Biochemist: The binder covers a strand and the neighbouring helical surface of a thioesterase family protein from Epsilonproteobacteria.

Target: MKIRVYYEDVDIGGVVYHSKYLNFCERARSELFFENRKSPVYKEYHFVVKELKASYLKPAFFGDLLEVKTQLQQTKGARIQLLQTVCKDEDPIFKIEIELVCMKGLKPAKIPHYFLEVFDR

Starting minibinder, our first template: GALPPMTRYVRFEDGGRGFSARIDVRGPVRNLYVRAENDYLSRSLWDRFLDELHEILRRVDREVARRRAEAEEEEEEEQ

This is the structural model for those sequences.
Amino acid sequence: MKIRVYYEDVDIGGVVYHSKYLNFCERARSELFFENRKSPVYKEYHFVVKELKASYLKPAFFGDLLEVKTQLQQTKGARIQLLQTVCKDEDPIFKIEIELVCMKGLKPAKIPHYFLEVFDR
Amino acid sequence: GALPPMTRYVRFEDGGRGFSARIDVRGPVRNLYVRAENDYLSRSLWDRFLDELHEILRRVDREVARRRAEAEEEEEEEQ
């Protein structure tokens, strides 16, 4: 997924806010579902964050064109682990390893096949 | 010389639920580790975490810059 850095994404020095990388990655996760005519929210099911490891490798600046790549690492029961990389000109500048938990209402639940079909393609 | 690694811990709470975070600084790289402390995460905690993350990391960056400036001044005085 391609993202252009705009004024709303940067501080006074033109450097992308650290929290914006997490927002870019969240959009990319949702876009995987939308591109397959699905949604990250389905019936009573949705995802919540359990844990993450993020590495801020290099800054990005106003006007940069970034690409977010999302890779499935593992699924197990209610849990899904993803690796997401933000690149500028094929150079990684930010990486996140994230574990999500599928929820049915207020409780963890086995991930429906509805969500898993996104990764079969 | 190189500055020693720095680690900072931060915690966010909402009604006994929360995130805990660890930030490791090694040279130009910042590593952030976040874990939910309970079985579920509220959307409000996640949004609050995102709102505060930028300022937390800015403070970390200022502290790193301060330590580097102090180390450079010490080296100049010794020469």
């Amino acid at each position: 997924m391609k993202i252009r850095v705009y004024y709303e994404d940067v501080d006074i020095g033109g450097v992308v806010y650290h929290s914006k990388y997490l927002n870019f990655c969240e959009r990319a996760r949702s876009e995987l579902f939308f591109e397959n005519r699905k949604s990250p929210v389905y019936k009573e099911y949705h995802f919540v964050v359990k844990e993450l490891k993020a590495s801020y490798l290099k800054p990005a600046f106003f006007g940069d064109l970034l690409e977010v790549k999302t890779q499935l690492q593992q699924t197990k029961g209610a849990r899904i682990q993803l690796l997401q990389t933000v690149c500028k000109d094929e150079d990684p500048i930010f990486k996140i390893e994230i574990e999500l938990v599928c929820m049915k209402g207020l409780k963890p639940a086995k991930i429906p096949h509805y969500f898993l079909e996104v990764f079969d393609r | 010389g190189a500055l020693p690694p720095m680690t900072r811990y931060v915690r966010f709470e909402d009604g006994g639920r929360g995130f805990s975070a660890r930030i490791d600084v090694r040279g130009p790289v910042r590593n952030l580790y976040v874990r939910a402390e309970n079985d579920y995460l509220s959307r409000s905690l996640w949004d609050r975490f995102l709102d505060e993350l930028h300022e937390i990391l800015r403070r970390v960056d200022r502290e790193v810059a301060r330590r580097r400036a102090e180390a450079e001044e010490e080296e100049e005085e010794e020469q």

Structural biologist: All structures and outcomes here are computed, not measured. I mark target residues as such; the others are the binder's.

Biochemist: What comes of V to R at position 34 with L to H at position 41?

Structural biologist: Predicted binding is far weaker. In the template, strand residue V34 touches target L52 and loop residue L41 touches target V49. Polar replacements probably suit these greasy partners poorly, but the variant cannot be placed reliably.

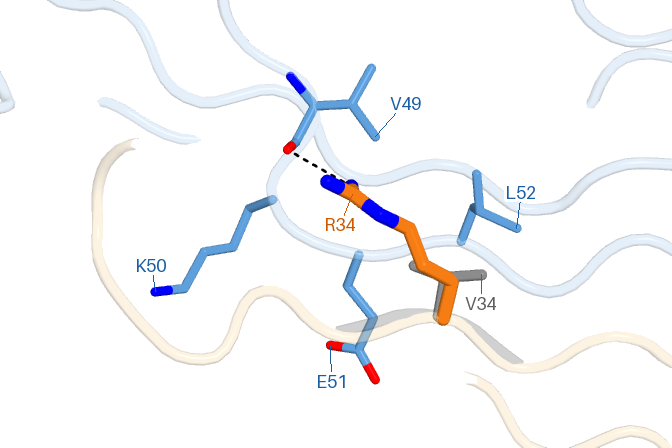
V to R at position 34, old side chain gray and new orange, with target V49, K50, E51 and L52 in blue. Dashes in these pictures mark polar contacts in a single prediction; a bond that most other predictions lack is treated as absent in the text.

Biochemist: And W to R at position 46 with F to L at position 49, in the helix?

Structural biologist: The pair is predicted to be harmless, and the template stays. R46 trades contact with target V49 and L52 for a salt bridge to target E26, perhaps compensating, though R43 loses its own bridge there. Position 49 makes little contact either way.

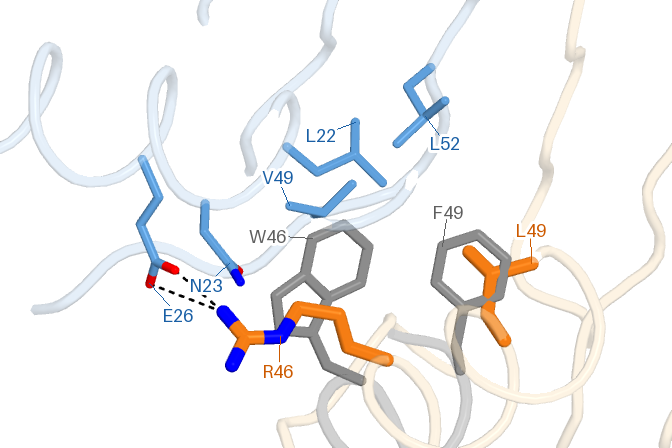
W to R at position 46 and F to L at position 49, near target L22, E26 and L52.

Biochemist: L to I at position 32 with L to R at position 53?

Structural biologist: That ranks far worse, with no dependable placement. L32 originally rests against target L52, A54 and Y56, and L53 against target S19. Altered branching or a buried charge could be responsible.

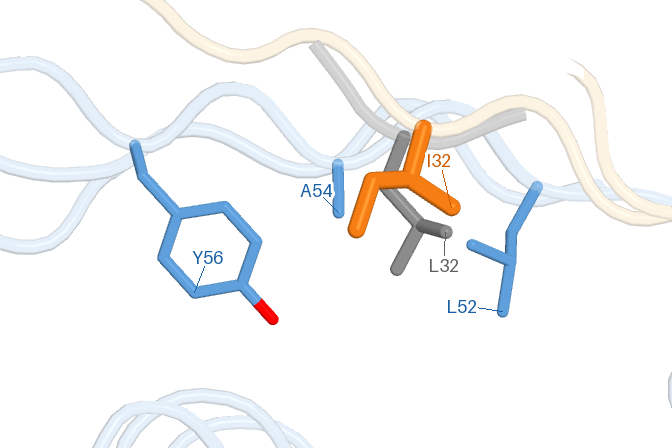
L to I at position 32, beside target L52, A54 and Y56.

Biochemist: R to K at position 30 with L to F at position 57?

Structural biologist: This step is predicted to strengthen binding greatly and becomes the template. K30 keeps the backbone bond to target Y56, adding packing and a hydrogen bond to target H18. From the helix, F57 touches both rings, as leucine does, but an aromatic may fit them better. Neither change is isolated.

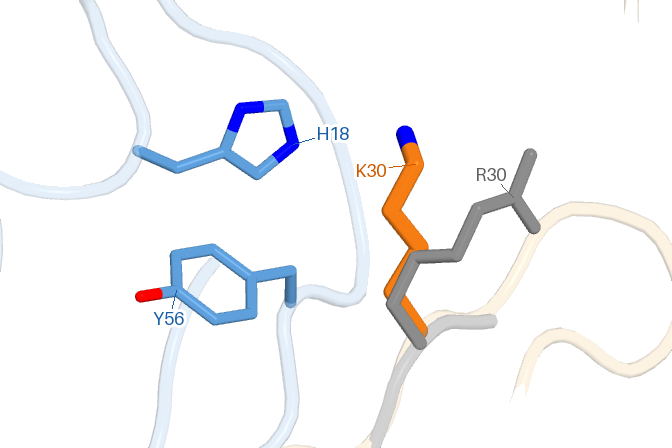
R to K at position 30, with target H18 and Y56.

Biochemist: V to A at position 29 with W to E at position 46?

Structural biologist: It underperforms badly in silico. A29 loses contact with target L57, while E46 gives up tryptophan's packing against target L22, V49 and L52. Target E26 may also repel the new carboxylate.

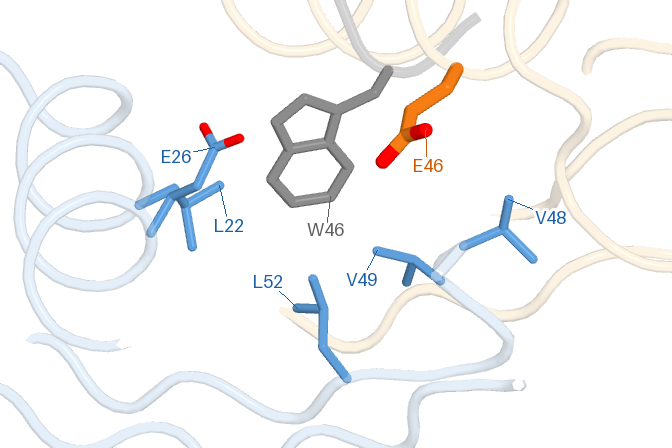
W to E at position 46, near target L22, E26, V49 and L52.

Biochemist: L to E at position 32 with Y to F at position 40?

Structural biologist: Predicted binding is much weaker, and the binder shifts. E32 hydrogen-bonds to target Y56 but loses leucine's packing there and against target L52, probably a poor trade. In the loop, F40 retains target V48 and M103 but loses target P108.

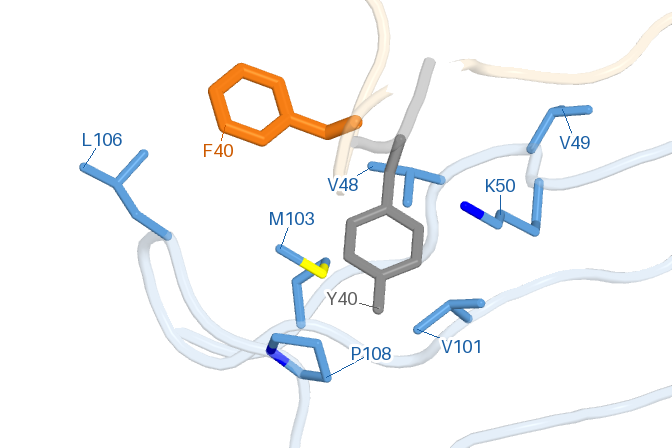
Y to F at position 40, with target V48, M103 and P108.

Biochemist: What about W to M at position 46 with F to L at position 57?

Structural biologist: They are predicted to be very harmful. M46 makes no lasting contact, vacating the target's hydrophobic patch. Binder L57 still touches target H18 and Y56, though perhaps less snugly than a ring.

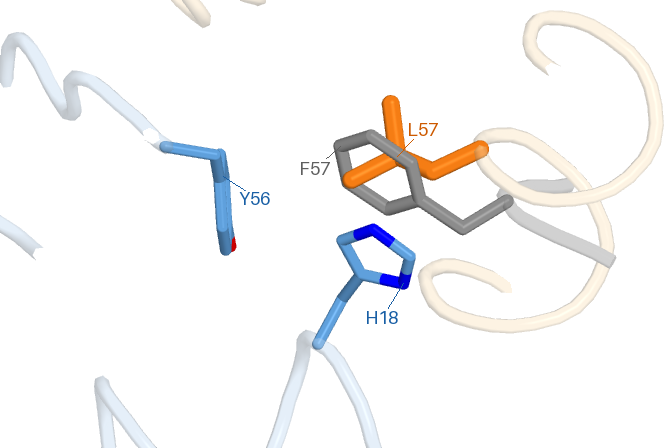
F to L at position 57, beside target H18 and Y56.

Biochemist: R to H at position 35 with F to V at position 57?

Structural biologist: This ranks worse. H35 hydrogen-bonds to target E51 instead of packing against it. V57 keeps target H18 but seems too short to reach target Y56.

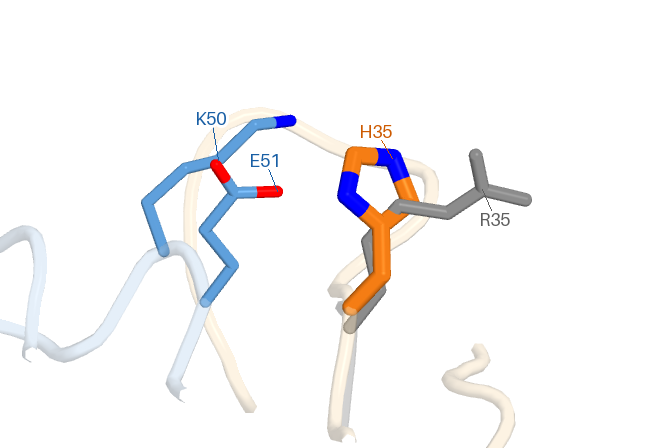
R to H at position 35, with target K50 and E51.

Biochemist: K to L at position 30 with Y to R at position 33?

Structural biologist: Together they are predicted to weaken binding. L30 loses both packing and hydrogen bonding to target H18. That is the likelier cause, since R33 lies against target K53 just as tyrosine does.

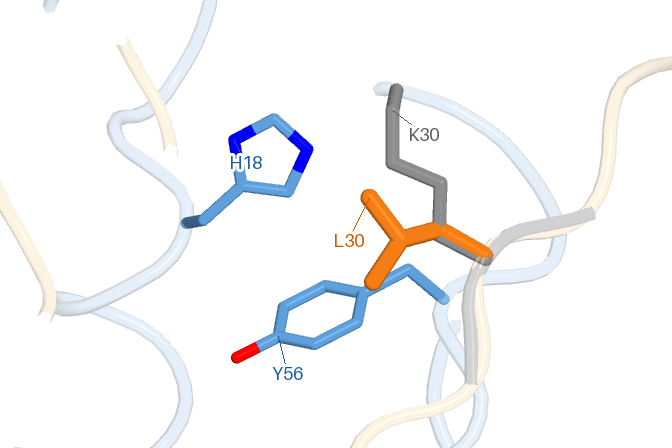
K to L at position 30, near target H18 and Y56.

Biochemist: A to I at position 36 with H to S at position 54?

Structural biologist: The pair underperforms in silico. I36 adds packing against target K50, but R35 comes off target E51. Small S54 exchanges contact with target Y17 for a hydrogen bond to target S19. The lost packing may outweigh the gains.

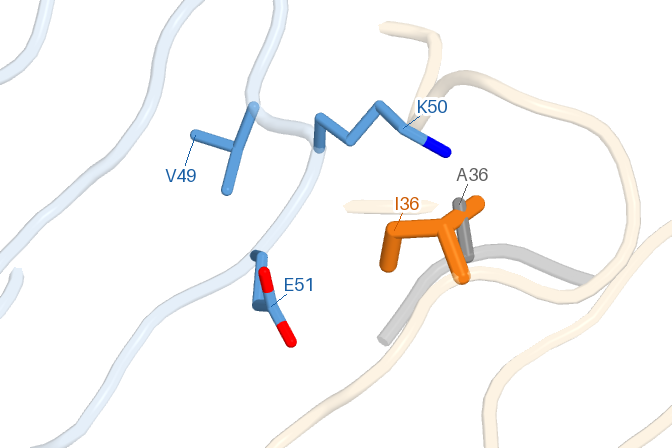
A to I at position 36, with target V49, K50 and E51.

Biochemist: Y to L at position 33 with F to D at position 57?

Structural biologist: That step ranks far worse. L33 still meets target K53. D57 hydrogen-bonds to target H18 but loses target Y56, suggesting that polar bonds cannot replace coverage of both rings.

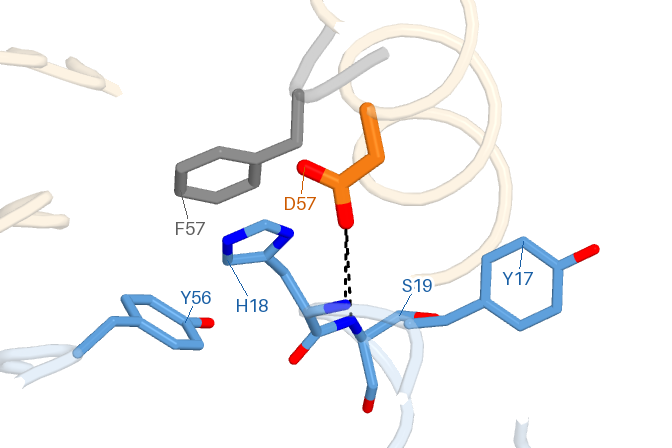
F to D at position 57, near target H18 and Y56.

Biochemist: N to H at position 31 with D to G at position 39?

Structural biologist: This outperforms the template in silico and replaces it. H31 keeps the hydrogen bond to target S55, and G39 the backbone bond to target K50, so the contacts leave the gain unexplained.

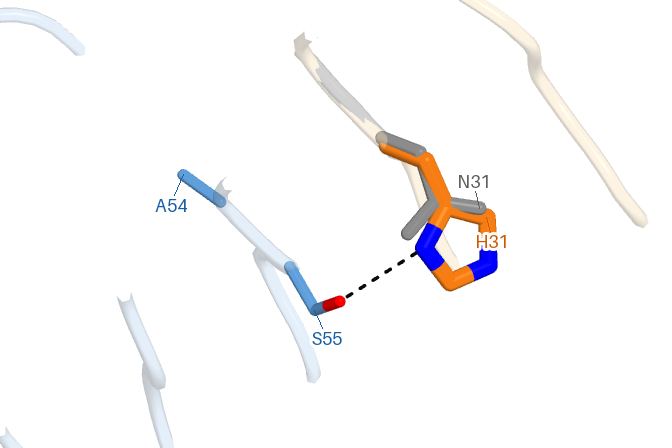
N to H at position 31, beside target A54 and S55.

Biochemist: K to Y at position 30 with A to E at position 36?

Structural biologist: Predicted binding is about the same, so the template stays. Y30 lies against target H18 and Y56 without lysine's side-chain hydrogen bond. E36 gains a salt bridge to target K50, while G39 and Y40 lose contacts and L41 gains some. These effects may cancel.

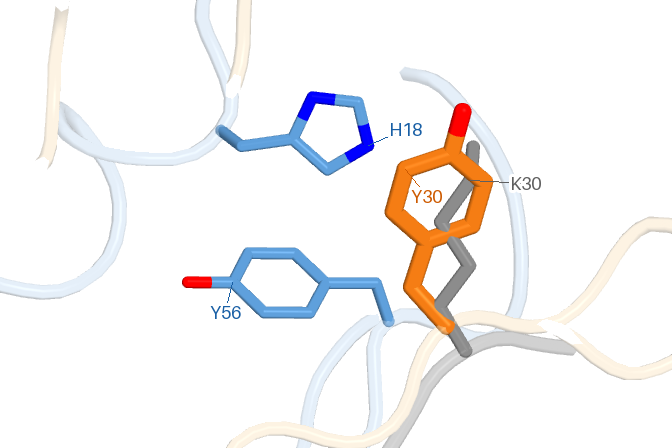
K to Y at position 30, with target H18 and Y56.

Biochemist: D to L at position 14 with D to N at position 61?

Structural biologist: The pair is predicted to be helpful and joins the template. Before and after, position 14 has no stable target contact and position 61 only grazes target H18, so the cause is unclear. Elsewhere, W46 moves from target V49 and L52 onto target E26, F49 picks up target L52, and K30 loses its hydrogen bond to target H18.

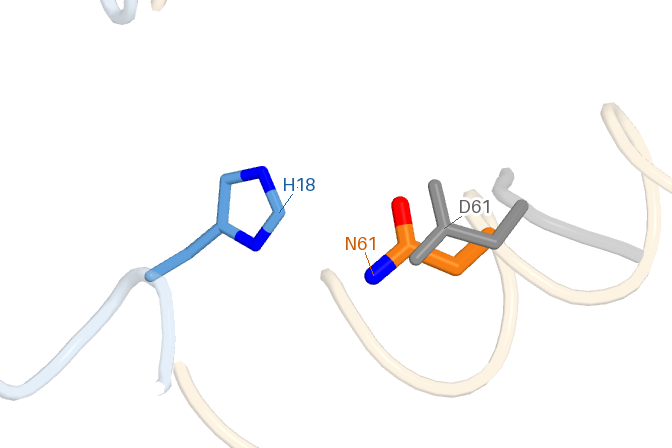
D to N at position 61, near target H18.

Biochemist: L to K at position 41 with W to Y at position 46?

Structural biologist: They are predicted to weaken binding sharply. K41 touches target V48 but loses leucine's backbone bond and packing with target V49. Y46 reaches target V49 but leaves target L22. G39 also releases target K50, suggesting a loosened loop.

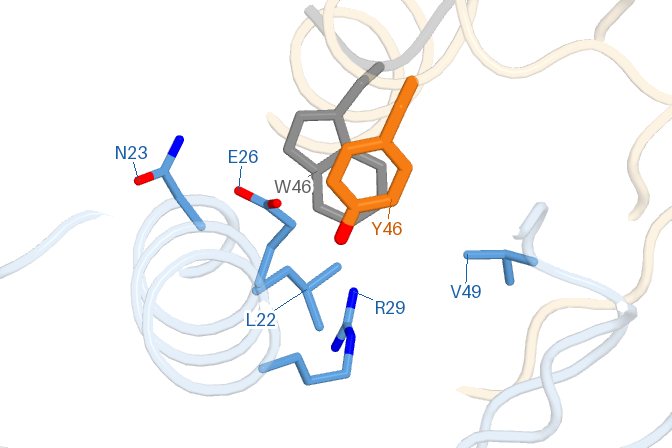
W to Y at position 46, with target L22, E26 and V49.

Biochemist: F to L at position 49 with L to V at position 53?

Structural biologist: It ranks about level and is not kept. L49 loses most of phenylalanine's contact with target L22 and L52. However, V53 touches target S19 as well as target L22, and W46 regains target V49 and L52, possibly compensating.

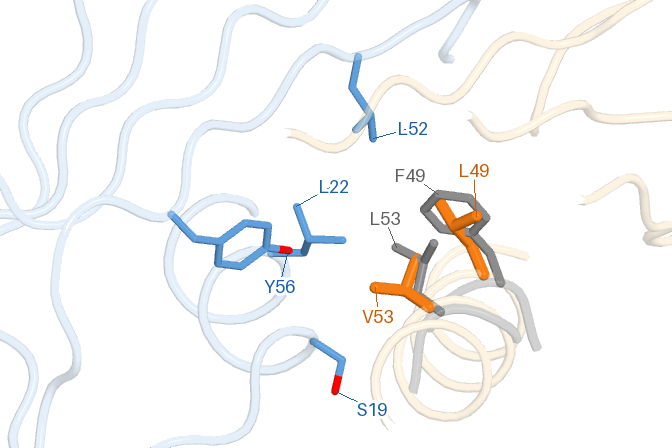
F to L at position 49 and L to V at position 53, near target S19, L22 and L52.

Biochemist: L to E at position 32 with L to N at position 41?

Structural biologist: Predicted binding is far weaker, and no trustworthy arrangement emerges. The template's leucines cover target V49, L52 and Y56, a surface that probably resists charged or polar replacements.

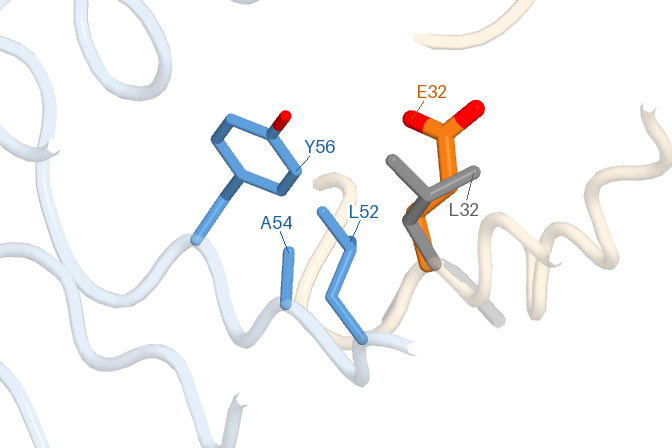
L to E at position 32, beside target L52, A54 and Y56.

Biochemist: Which design is best overall?

Structural biologist: The template carrying L14, K30, H31, G39, F57 and N61. It ranks far better than the start, with a confidently predicted interface.

Its sequence: GALPPMTRYVRFELGGRGFSARIDVRGPVKHLYVRAENGYLSRSLWDRFLDELHEIFRRVNREVARRRAEAEEEEEEEQ

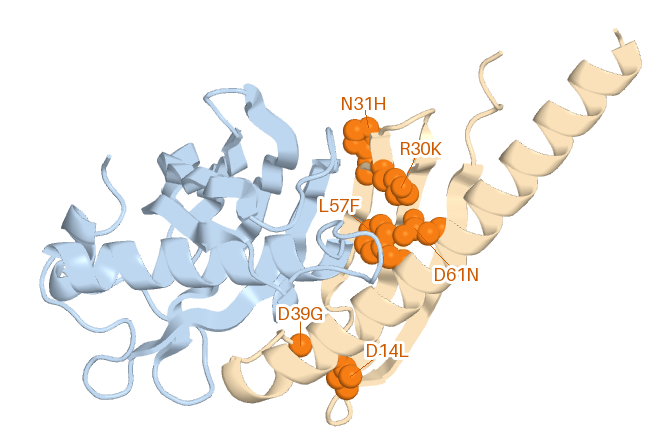
The final complex, target pale blue and binder pale orange, with side chains that differ from the start as orange spheres.

Biochemist: What does this target want from a binder?

Structural biologist: The predictions favor a strand whose positions 30, 32, 34 and 36 pair with the backbone of target Y56, A54, L52 and K50. They favor hydrophobic side chains at 32, 34 and 41, with Y40 covering the patch around target M103. Target H18 and Y56 appear best served by phenylalanine at 57 and a residue at 30 that reaches both, such as lysine or tyrosine. Position 46 suits tryptophan, although arginine pairing with target E26 seems tolerable.

Avoid charge at 32 or 34, polar residues at 41, smaller residues at 57, and glutamate, methionine or tyrosine at 46. Because the changes come in pairs, each single-position preference remains an inference.